Computed point mutants of an antibody variable domain pair against a bacterial cold shock domain

The target is a cold shock domain-containing protein from Pseudonocardiaceae, and the sequence used here may be one domain of a longer chain. Cold shock domains are small β-barrel folds best known for binding nucleic acids. The target sequence is: MESGVEYNGHVEIWHVNDGWGVVGVQGQSSKIWGHYSHIEASGFRSLAIGDRVKIKAEPADQDGYHWRATWIRKEP

The site combines strand residues (E12, I13, H15, G19, W20, W33, H35), a short helix (Y36, S37, H38) and loops (V16, N17, D18, G43, F44, R45, I49, D63). It therefore offers aromatic surface, polar groups and two acidic residues, D18 and D63, close to one another in the binding region.

The binder is an antibody Fv, a heavy-chain and a light-chain variable domain. The starting sequence is: VH: QVQLQESGPGLVKPSETLSLTCSVSGGSFDMNQFTWIRQPPGKGLEWVGYIFDNGQARYNPSLKSRITISVAPSKNHFSLELTSMTAADTAVYYCARLKSRRFSRYDYWGQGTLVTVSS VL: DIVMTQSPVSLPVTPGEPASISCNSSQSVLDIDGSNYLDWYLQKPGQSPKLMIYLASNRAFGVPDRFSGSGSGTDFTLKISRVEAEDVGVYYCMQRLQVPFTFGPGTRVDIK

Modelled complex:
């Protein structure tokens, strides 16, 4: 994965009440740690398991993950 | 050195609105969740609600129509308003930043403030 | 609402002896990620609660290794291998899987 590149992802885990989760990326073995603050949305910012997303990430040491989202957009 | 401190009145008349503020020092509001918890004297703990730094909140359904939790990140405050107070709302009110991330090992609590509802 | 129960209500202990506290939830608190969203707090006399164990089995910062948590799903245990005088207080379990977050009624640990 490369920093700032847009990928197709799918939400694997989302903890609504903690405001974070994990996104898997098509064609990549790495997982991305995501947070409600990274979600491009109006209203309550949250995701659900199985949601398809566009995602950009940066290298990070976040809760045992090596990638952290910088931007997430839920797809219809 | 994150520190939380509750402020507000210790005595509220029945039917009036409680207004409490929690000041947060020594830490950032960014990407954090803040919580109100109360404890009637001699009794257990009750979760009141939480708010994220962006204003997204969830409330205890038993109190939902009476609760407003707000956040003012630029002032390092978050607040609780609880309307239509009764004797059953007499409690120590705590503000807290509870552990919400998988590998975070810390929580932070204010000292608590006793609010008495008295006629 | 997930109802939390604890036993015993009161646990008088002799210093140096083990102690065990049970917590039961009316619904599983195990999430799809394999974690149990069950935390333990200690409230020492006259103090605010403090996190002891998170996600069933992990010690919070500064918590001595004589404290351990175990269990999964609906049944959880907090153990103190050798009780010390500073361990006195009320222990609460809390689930944070779903709103409203709910606490157990507490277990009072006292030195006898």
């Amino acid at each position: 994965m490369e920093s700032g590149v847009e990928y197709n992802g799918h939400v694997e885990i989302w903890h609504v009440n903690d405001g974070w989760g994990v996104v898997g990326v098509q064609g990549q073995s790495s997982k991305i740690w995501g947070h409600y603050s990274h979600i491009e949305a109006s209203g309550f910012r949250s995701l659900a398991i199985g949601d398809r997303v566009k995602i950009k990430a940066e290298p990070a040491d976040q809760d045992g993950y090596h990638w952290r989202a910088t931007w997430i957009r839920k797809e219809p | 050195q994150v520190q939380l401190q509750e402020s507000g009145p210790g005595l509220v008349k029945p039917s009036e609105t409680l207004s409490l503020t929690c000041s947060v020092s020594g830490g950032s509001f960014d990407m954090n969740q803040f919580t109100w918890i109360r404890q009637p004297p001699g009794k257990g703990l009750e979760w009141v609600g939480y708010i994220f730094d962006n204003g997204q909140a969830r409330y205890n359904p038993s109190l939902k129509s009476r609760i407003t939790i707000s956040v003012a990140p630029s002032k390092n405050h978050f607040s609780l308003e609880l309307t239509s107070m009764t004797a059953a709302d007499t409690a120590v009110y705590y503000c807290a930043r509870l552990k919400s991330r998988r590998f975070s090992r810390y929580d932070y609590w204010g000292q608590g403030t006793l609010v008495t509802v008295s006629s | 609402d997930i109802v939390m129960t604890q036993s015993p209500v009161s646990l008088p202990v002799t210093p140096g002896e083990p102690a065990s506290i049970s917590c039961n939830s009316s619904q599983s608190v195990l999430d799809i990620d394999g974690s149990n969203y069950l935390d333990w707090y200690l409230q020492k006399p006259g103090q605010s609660p403090k996190l002891m164990i998170y996600l069933a089995s992990n010690r919070a910062f500064g918590v001595p290794d004589r404290f351990s948590g175990s269990g999964s799903g609906t049944d959880f245990t907090l153990k103190i291998s050798r009780v010390e005088a500073e361990d006195v207080g009320v222990y609460y379990c809390m689930q944070r899987l779903q709103v409203p977050f709910t606490f157990g009624p507490g277990t009072r640990v006292d030195i006898k």

Residues are numbered sequentially along each chain, not by an antibody scheme. Binder residues are introduced by their chain, and the others belong to the target. No antibody described here has been made or assayed; structures and binding effects alike are computed. Each mutant is compared with the template, the best-ranked design so far.

The first mutant carries heavy-chain F103→M in CDR-H3 and light-chain D31→E in CDR-L1. In the template, heavy-chain F103 packs against D63, while light-chain D31 hydrogen-bonds to H15. The likely effect of the pair is that binding gets stronger, so the mutant becomes the template. Heavy-chain M103 still packs on D63 and adds a backbone hydrogen bond to it, and light-chain E31 gives up the H15 bond to lie against I13. Heavy-chain R102 also gains packing on D63. Flexible methionine may suit this spot, but the two mutations are not separated.

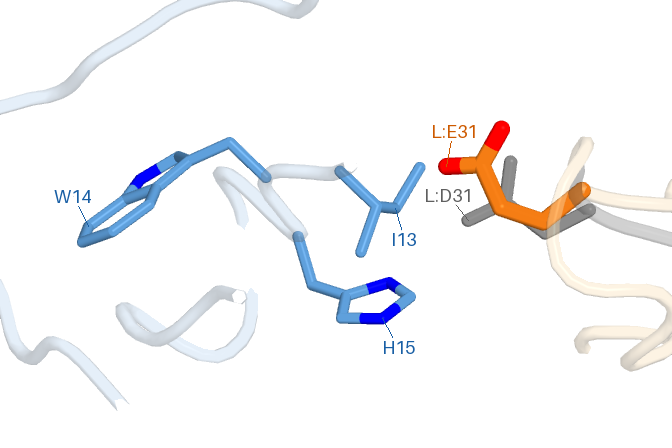
Light-chain D31→E near target residues I13, W14 and H15, with the old side chain in gray, the new one in orange and the target's residues in blue. In every panel, a dashed line is a polar contact in that particular model; the discussion ignores those that don't recur across predictions.

The next mutant combines heavy-chain Q56→S in CDR-H2 with heavy-chain S100→P in CDR-H3. Heavy-chain Q56 packs on F44 and R45 and hydrogen-bonds to the backbone of R45; heavy-chain S100 packs on D18 and makes a backbone hydrogen bond to W20. For binding to the target, the pair is predicted to be detrimental, and the template stays. Heavy-chain S56 keeps only F44, and heavy-chain P100 is left with a marginal touch on D18. The shorter serine probably cannot reach R45, though the share of each mutation in the loss is unknown.

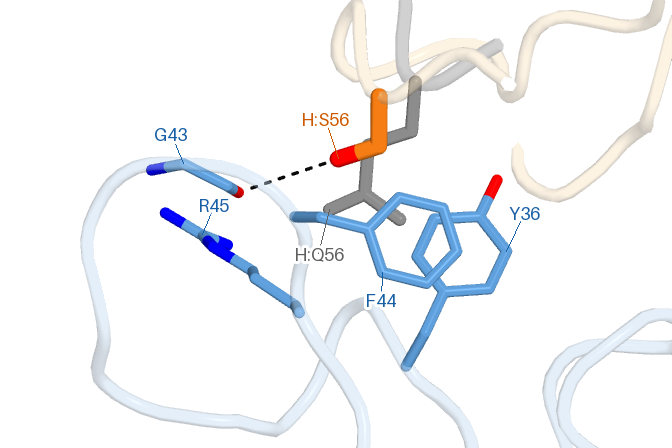
Heavy-chain Q56→S near target residues Y36, G43, F44 and R45.

Heavy-chain F52→T in CDR-H2 is then paired with light-chain I32→V in CDR-L1. Heavy-chain F52 packs on D18, G19, Y36 and F44, and light-chain I32 packs on I13 and I49. The predicted change in binding is a large decrease, and the template is kept. The model does not settle on a reliable arrangement, so no new contacts can be read. Threonine offers much less surface than phenylalanine to the aromatic Y36 and F44, which may account for much of the loss; valine is a milder change, but its effect is not isolated.

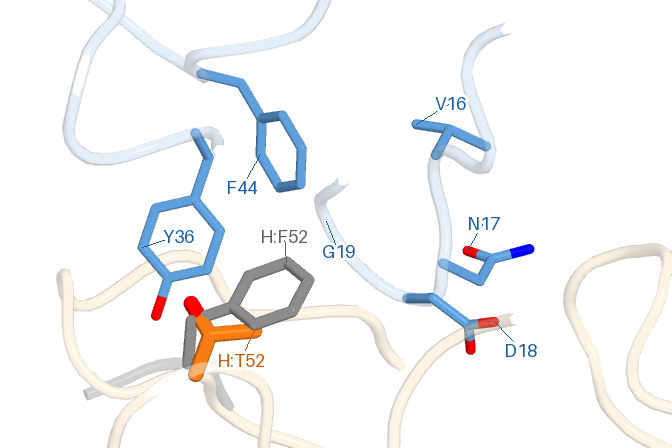
Heavy-chain F52→T, laid onto the earlier design's pose, near target residues V16, N17, D18, G19, Y36 and F44.

Another mutant joins heavy-chain R58→Y in CDR-H2 to light-chain R96→V in CDR-L3. Heavy-chain R58 packs on F44, and light-chain R96 forms a salt bridge with D18. The likely effect of the pair is that binding gets much weaker, and the template is unchanged. Again the complex is not placed with any certainty. Valine carries no charge and cannot replace the salt bridge, a plausible source of the loss, although the tyrosine may contribute.

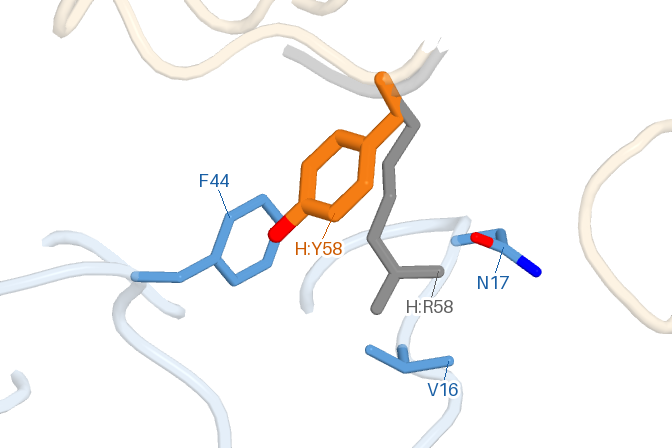
Heavy-chain R58→Y, laid onto the earlier design's pose, near target residues V16, N17 and F44.

Heavy-chain R102→Y in CDR-H3 comes with light-chain Y37→F in CDR-L1. Heavy-chain R102 packs on W20 and D63 and hydrogen-bonds to the backbone of D63; light-chain Y37 packs on H15 and hydrogen-bonds to it. For binding to the target, the pair is predicted to be about neutral, and the template remains. Heavy-chain Y102 moves to Q62 and R68, light-chain F37 keeps the packing on H15 without the hydrogen bond, and light-chain E31 now packs there too. Contacts from heavy-chain D53, S100 and M103 disappear. The new packing may offset these losses, but the contacts do not settle the matter.

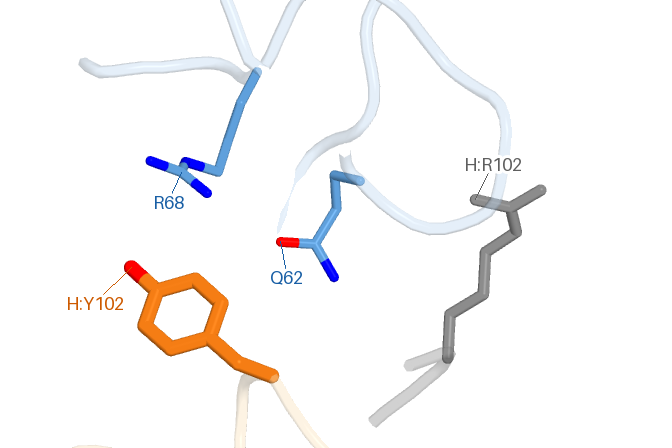
Heavy-chain R102→Y, with the old binder laid onto the new pose, near target residues Q62 and R68.

A further mutant has heavy-chain Q56→M and light-chain I32→E. As before, heavy-chain Q56 packs on F44 and R45 and bonds to the backbone of R45, while light-chain I32 sits against I13 and I49. The predicted change in binding is a large decrease, so the template holds. No dependable binding arrangement emerges. Glutamate puts a charge where isoleucine met two hydrophobic residues, and methionine lacks glutamine's hydrogen-bonding amide; either could be to blame.

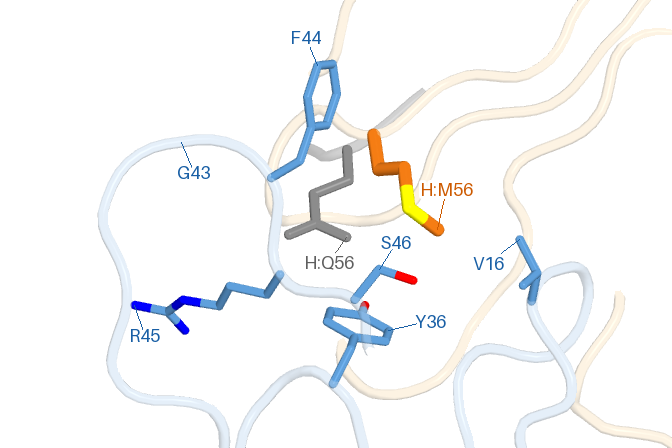
Heavy-chain Q56→M near target residues V16, Y36, G43, F44, R45 and S46.

Heavy-chain S100→D is tried alone. This CDR-H3 serine packs on D18 and makes a backbone hydrogen bond to W20. The likely effect of the mutation is that binding gets neither stronger nor weaker, and the template stays. Heavy-chain D100 has no lasting contact with the target, perhaps because its negative charge is unwelcome near D18. Heavy-chain D53 loses its backbone bond to Y36 and light-chain I32 its packing on I49, while light-chain E31 gains H15. Why these losses cost so little is not evident from the contacts.

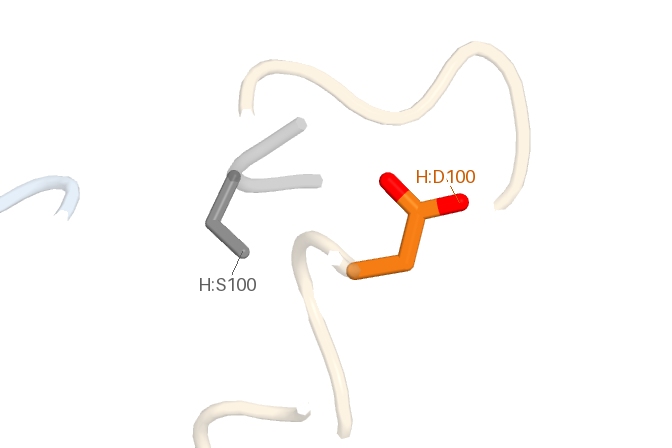
Heavy-chain S100→D, with the old binder laid onto the new pose and no target residue close enough to be drawn.

Light-chain E31→Y, also alone, changes the CDR-L1 residue that packs on I13. For binding to the target, it is predicted to be neutral, and the template is retained. Light-chain Y31 exchanges I13 for packing on H15 and a hydrogen bond to the backbone of W14. One modest set of contacts seems to replace another.

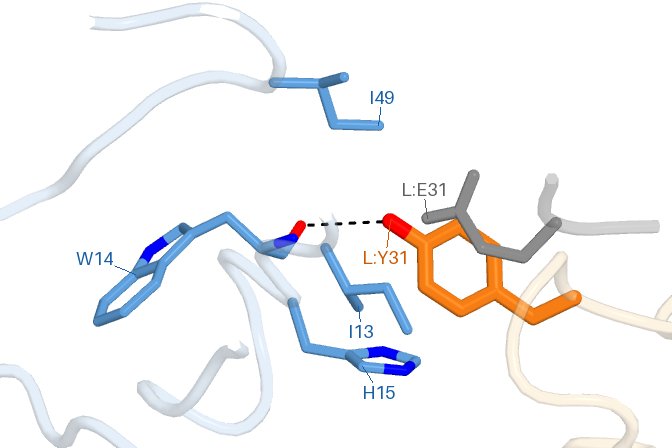
Light-chain E31→Y near target residues I13, W14, H15 and I49.

Heavy-chain R101→S is a single mutation in CDR-H3, where the arginine only grazes W20 and D63. The predicted change in binding is a large increase, and this mutant becomes the template. Heavy-chain S101 makes a backbone hydrogen bond to W20. Its neighbor, heavy-chain S100, now bonds to H35 and to the backbone of D18 in place of its packing on D18, and heavy-chain F52 adds packing on N17. Heavy-chain M103 no longer packs on D63. A small, uncharged side chain probably lets the loop fit more closely than a long arginine does.

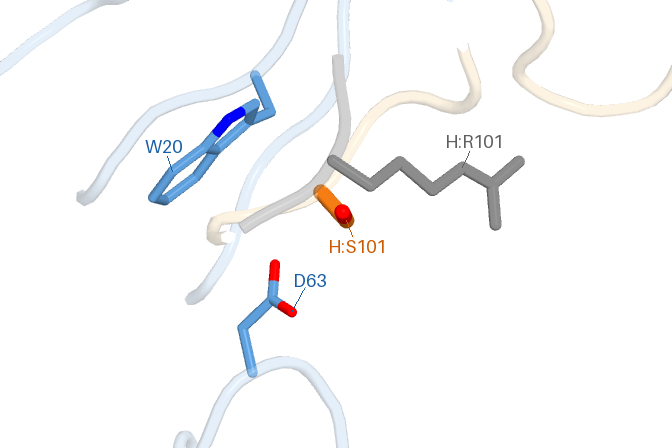
Heavy-chain R101→S near target residues W20 and D63.

On this template, heavy-chain R58→S is combined with heavy-chain S100→I. Heavy-chain R58 now hydrogen-bonds to N17 as well as packing on F44, and heavy-chain S100 holds its bonds to H35 and the D18 backbone. The likely effect of the pair is that binding gets weaker, and the template stands. Heavy-chain S58 makes no steady contact. Heavy-chain I100 packs on D18, W20, H35 and Y36, and the backbone bond to Y36 passes from heavy-chain D53 to N54. Isoleucine gains surface but cannot make serine's side-chain hydrogen bonds, which may matter here alongside the lost arginine.

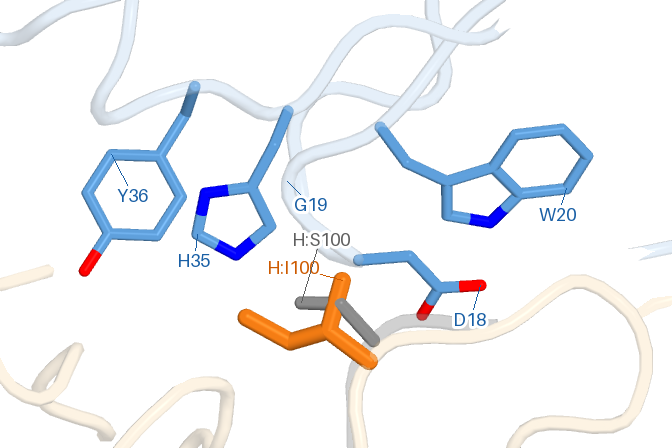
Heavy-chain S100→I near target residues D18, G19, W20, H35 and Y36.

Heavy-chain A57→T alters a CDR-H2 residue that just brushes F44. For binding to the target, it is predicted to be neutral, and the template is unchanged. Heavy-chain T57 brushes F44 in the same way, so the small added bulk appears to be tolerated.

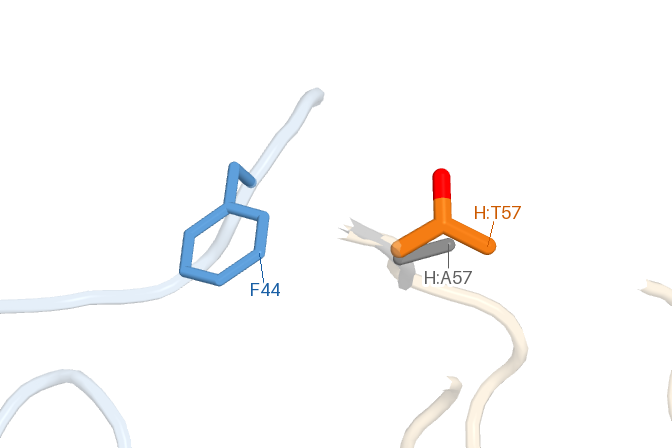
Heavy-chain A57→T near target residue F44.

Heavy-chain Y50→E in CDR-H2 is paired with heavy-chain R102→L in CDR-H3. Heavy-chain Y50 packs on N17 and hydrogen-bonds to it. Heavy-chain R102 packs on W20 and D63, and both its backbone and its side chain hydrogen-bond to D63. The predicted change in binding is a large decrease, and the template remains. The model finds no pose it can trust. Glutamate loses the aromatic ring and leucine loses the positive charge beside D63, but the pair does not show which matters more.

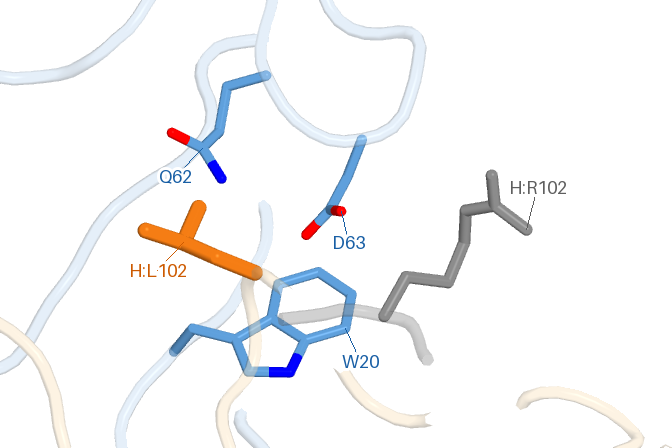
Heavy-chain R102→L, laid onto the earlier design's pose, near target residues W20, Q62 and D63.

Two CDR-H2 mutations follow together, heavy-chain Y50→G and heavy-chain N54→S. Heavy-chain Y50 has the N17 contacts just described, and heavy-chain N54 packs on Y36. The likely effect of the pair is that binding gets much weaker, and the template is kept. The placement is once more too uncertain to give contacts. Glycine has no side chain with which to replace the tyrosine, the larger of the two changes, though serine's part is untested.

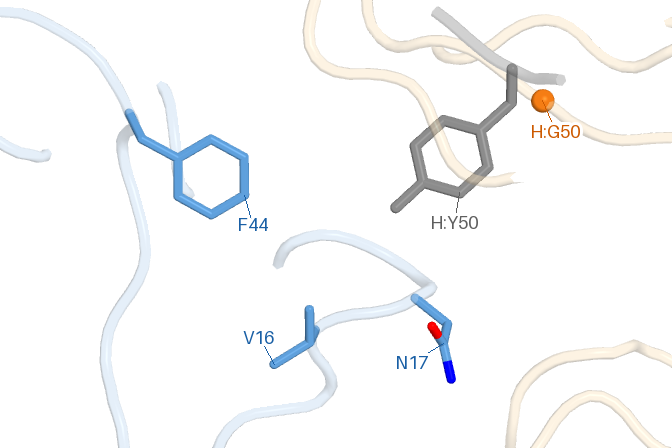
Heavy-chain Y50→G near target residues V16, N17 and F44.

Light-chain R96→N tests the CDR-L3 arginine by itself, removing the residue that forms the salt bridge with D18. For binding to the target, it is predicted to be strongly detrimental, and the template stays. Light-chain N96 has no steady contact, and on the heavy chain F52 loses N17 and F44 while S100 loses the D18 backbone. Asparagine is shorter and uncharged, so it cannot restore the salt bridge.

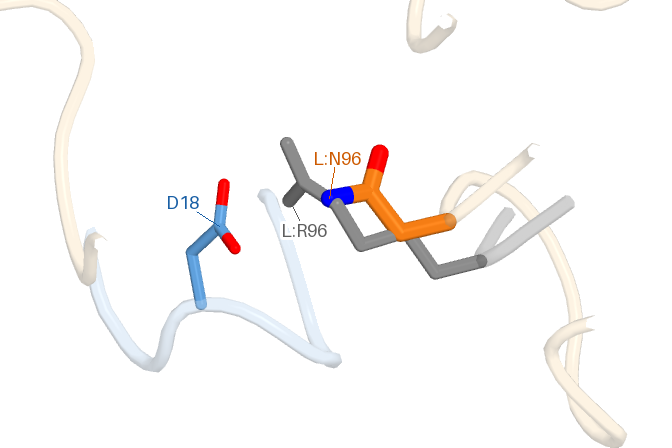
Light-chain R96→N near target residue D18.

Heavy-chain A57→T returns, now with light-chain S35→T in CDR-L1. Heavy-chain A57 grazes F44, and light-chain S35 has no steady contact with the target. The predicted change in binding is none to speak of, and the template is not replaced. Both threonines behave like the residues they replace, as expected for small changes at the margin of the interface.

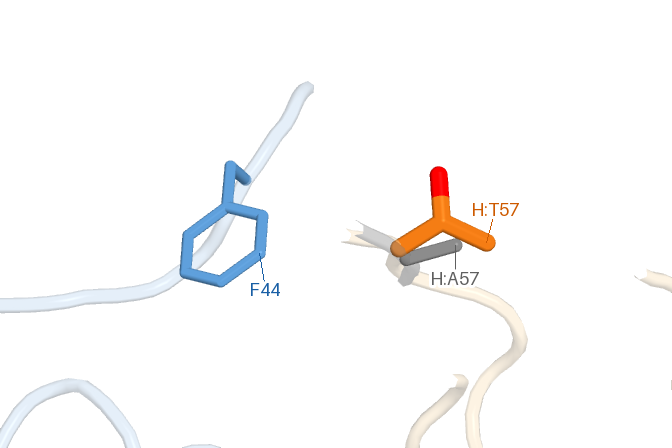
Heavy-chain A57→T, from the mutant that also carries light-chain S35→T, near target residue F44.

The best design is therefore the R101→S mutant, which carries heavy-chain R101→S and F103→M with light-chain D31→E. It is predicted to bind far better than the starting design, and its modelled interface is a confident one. Its sequence is: VH: QVQLQESGPGLVKPSETLSLTCSVSGGSFDMNQFTWIRQPPGKGLEWVGYIFDNGQARYNPSLKSRITISVAPSKNHFSLELTSMTAADTAVYYCARLKSSRMSRYDYWGQGTLVTVSS VL: DIVMTQSPVSLPVTPGEPASISCNSSQSVLEIDGSNYLDWYLQKPGQSPKLMIYLASNRAFGVPDRFSGSGSGTDFTLKISRVEAEDVGVYYCMQRLQVPFTFGPGTRVDIK

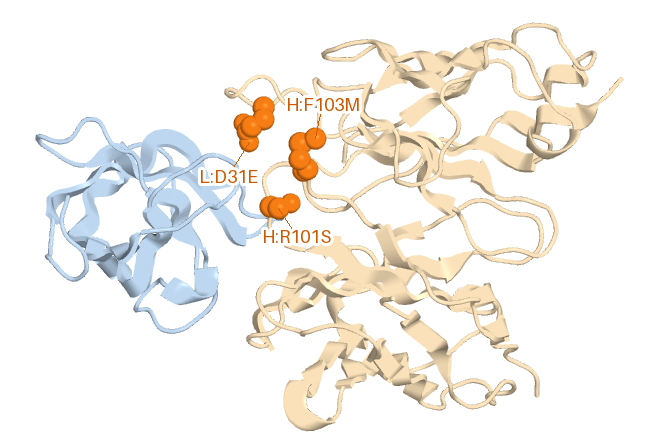
The whole final complex, with the target in pale blue, the binder in pale orange and the side chains that differ from the start as orange spheres.

Taken together, the predictions favor a binder that meets D18 with a positive charge: light-chain R96 has the clearest support, since replacing it alone is very costly. They also favor a small, uncharged residue at heavy-chain 101, where serine alone brings a large gain. An aromatic residue at heavy-chain 52, facing Y36 and F44, and a tyrosine at heavy-chain 50, beside N17, look important, as does a hydrophobic residue at light-chain 32 against I13 and I49, but these were changed only in combination. The same doubt applies to glutamine at heavy-chain 56, which reaches R45, and arginine at heavy-chain 58, near N17 and F44. Heavy-chain 100 seems to suit serine; aspartate is tolerated there in the earlier template, while proline and isoleucine appear only in weaker pairs. At heavy-chain 102, arginine serves D63 well, yet tyrosine is tolerated in one pair. Light-chain 31 accepts glutamate or tyrosine, and heavy-chain 57 accepts threonine. What to avoid, above all, is losing the charge that faces D18; trimming the CDR-H2 aromatics or placing a charge against the I13 and I49 patch also looks unwise.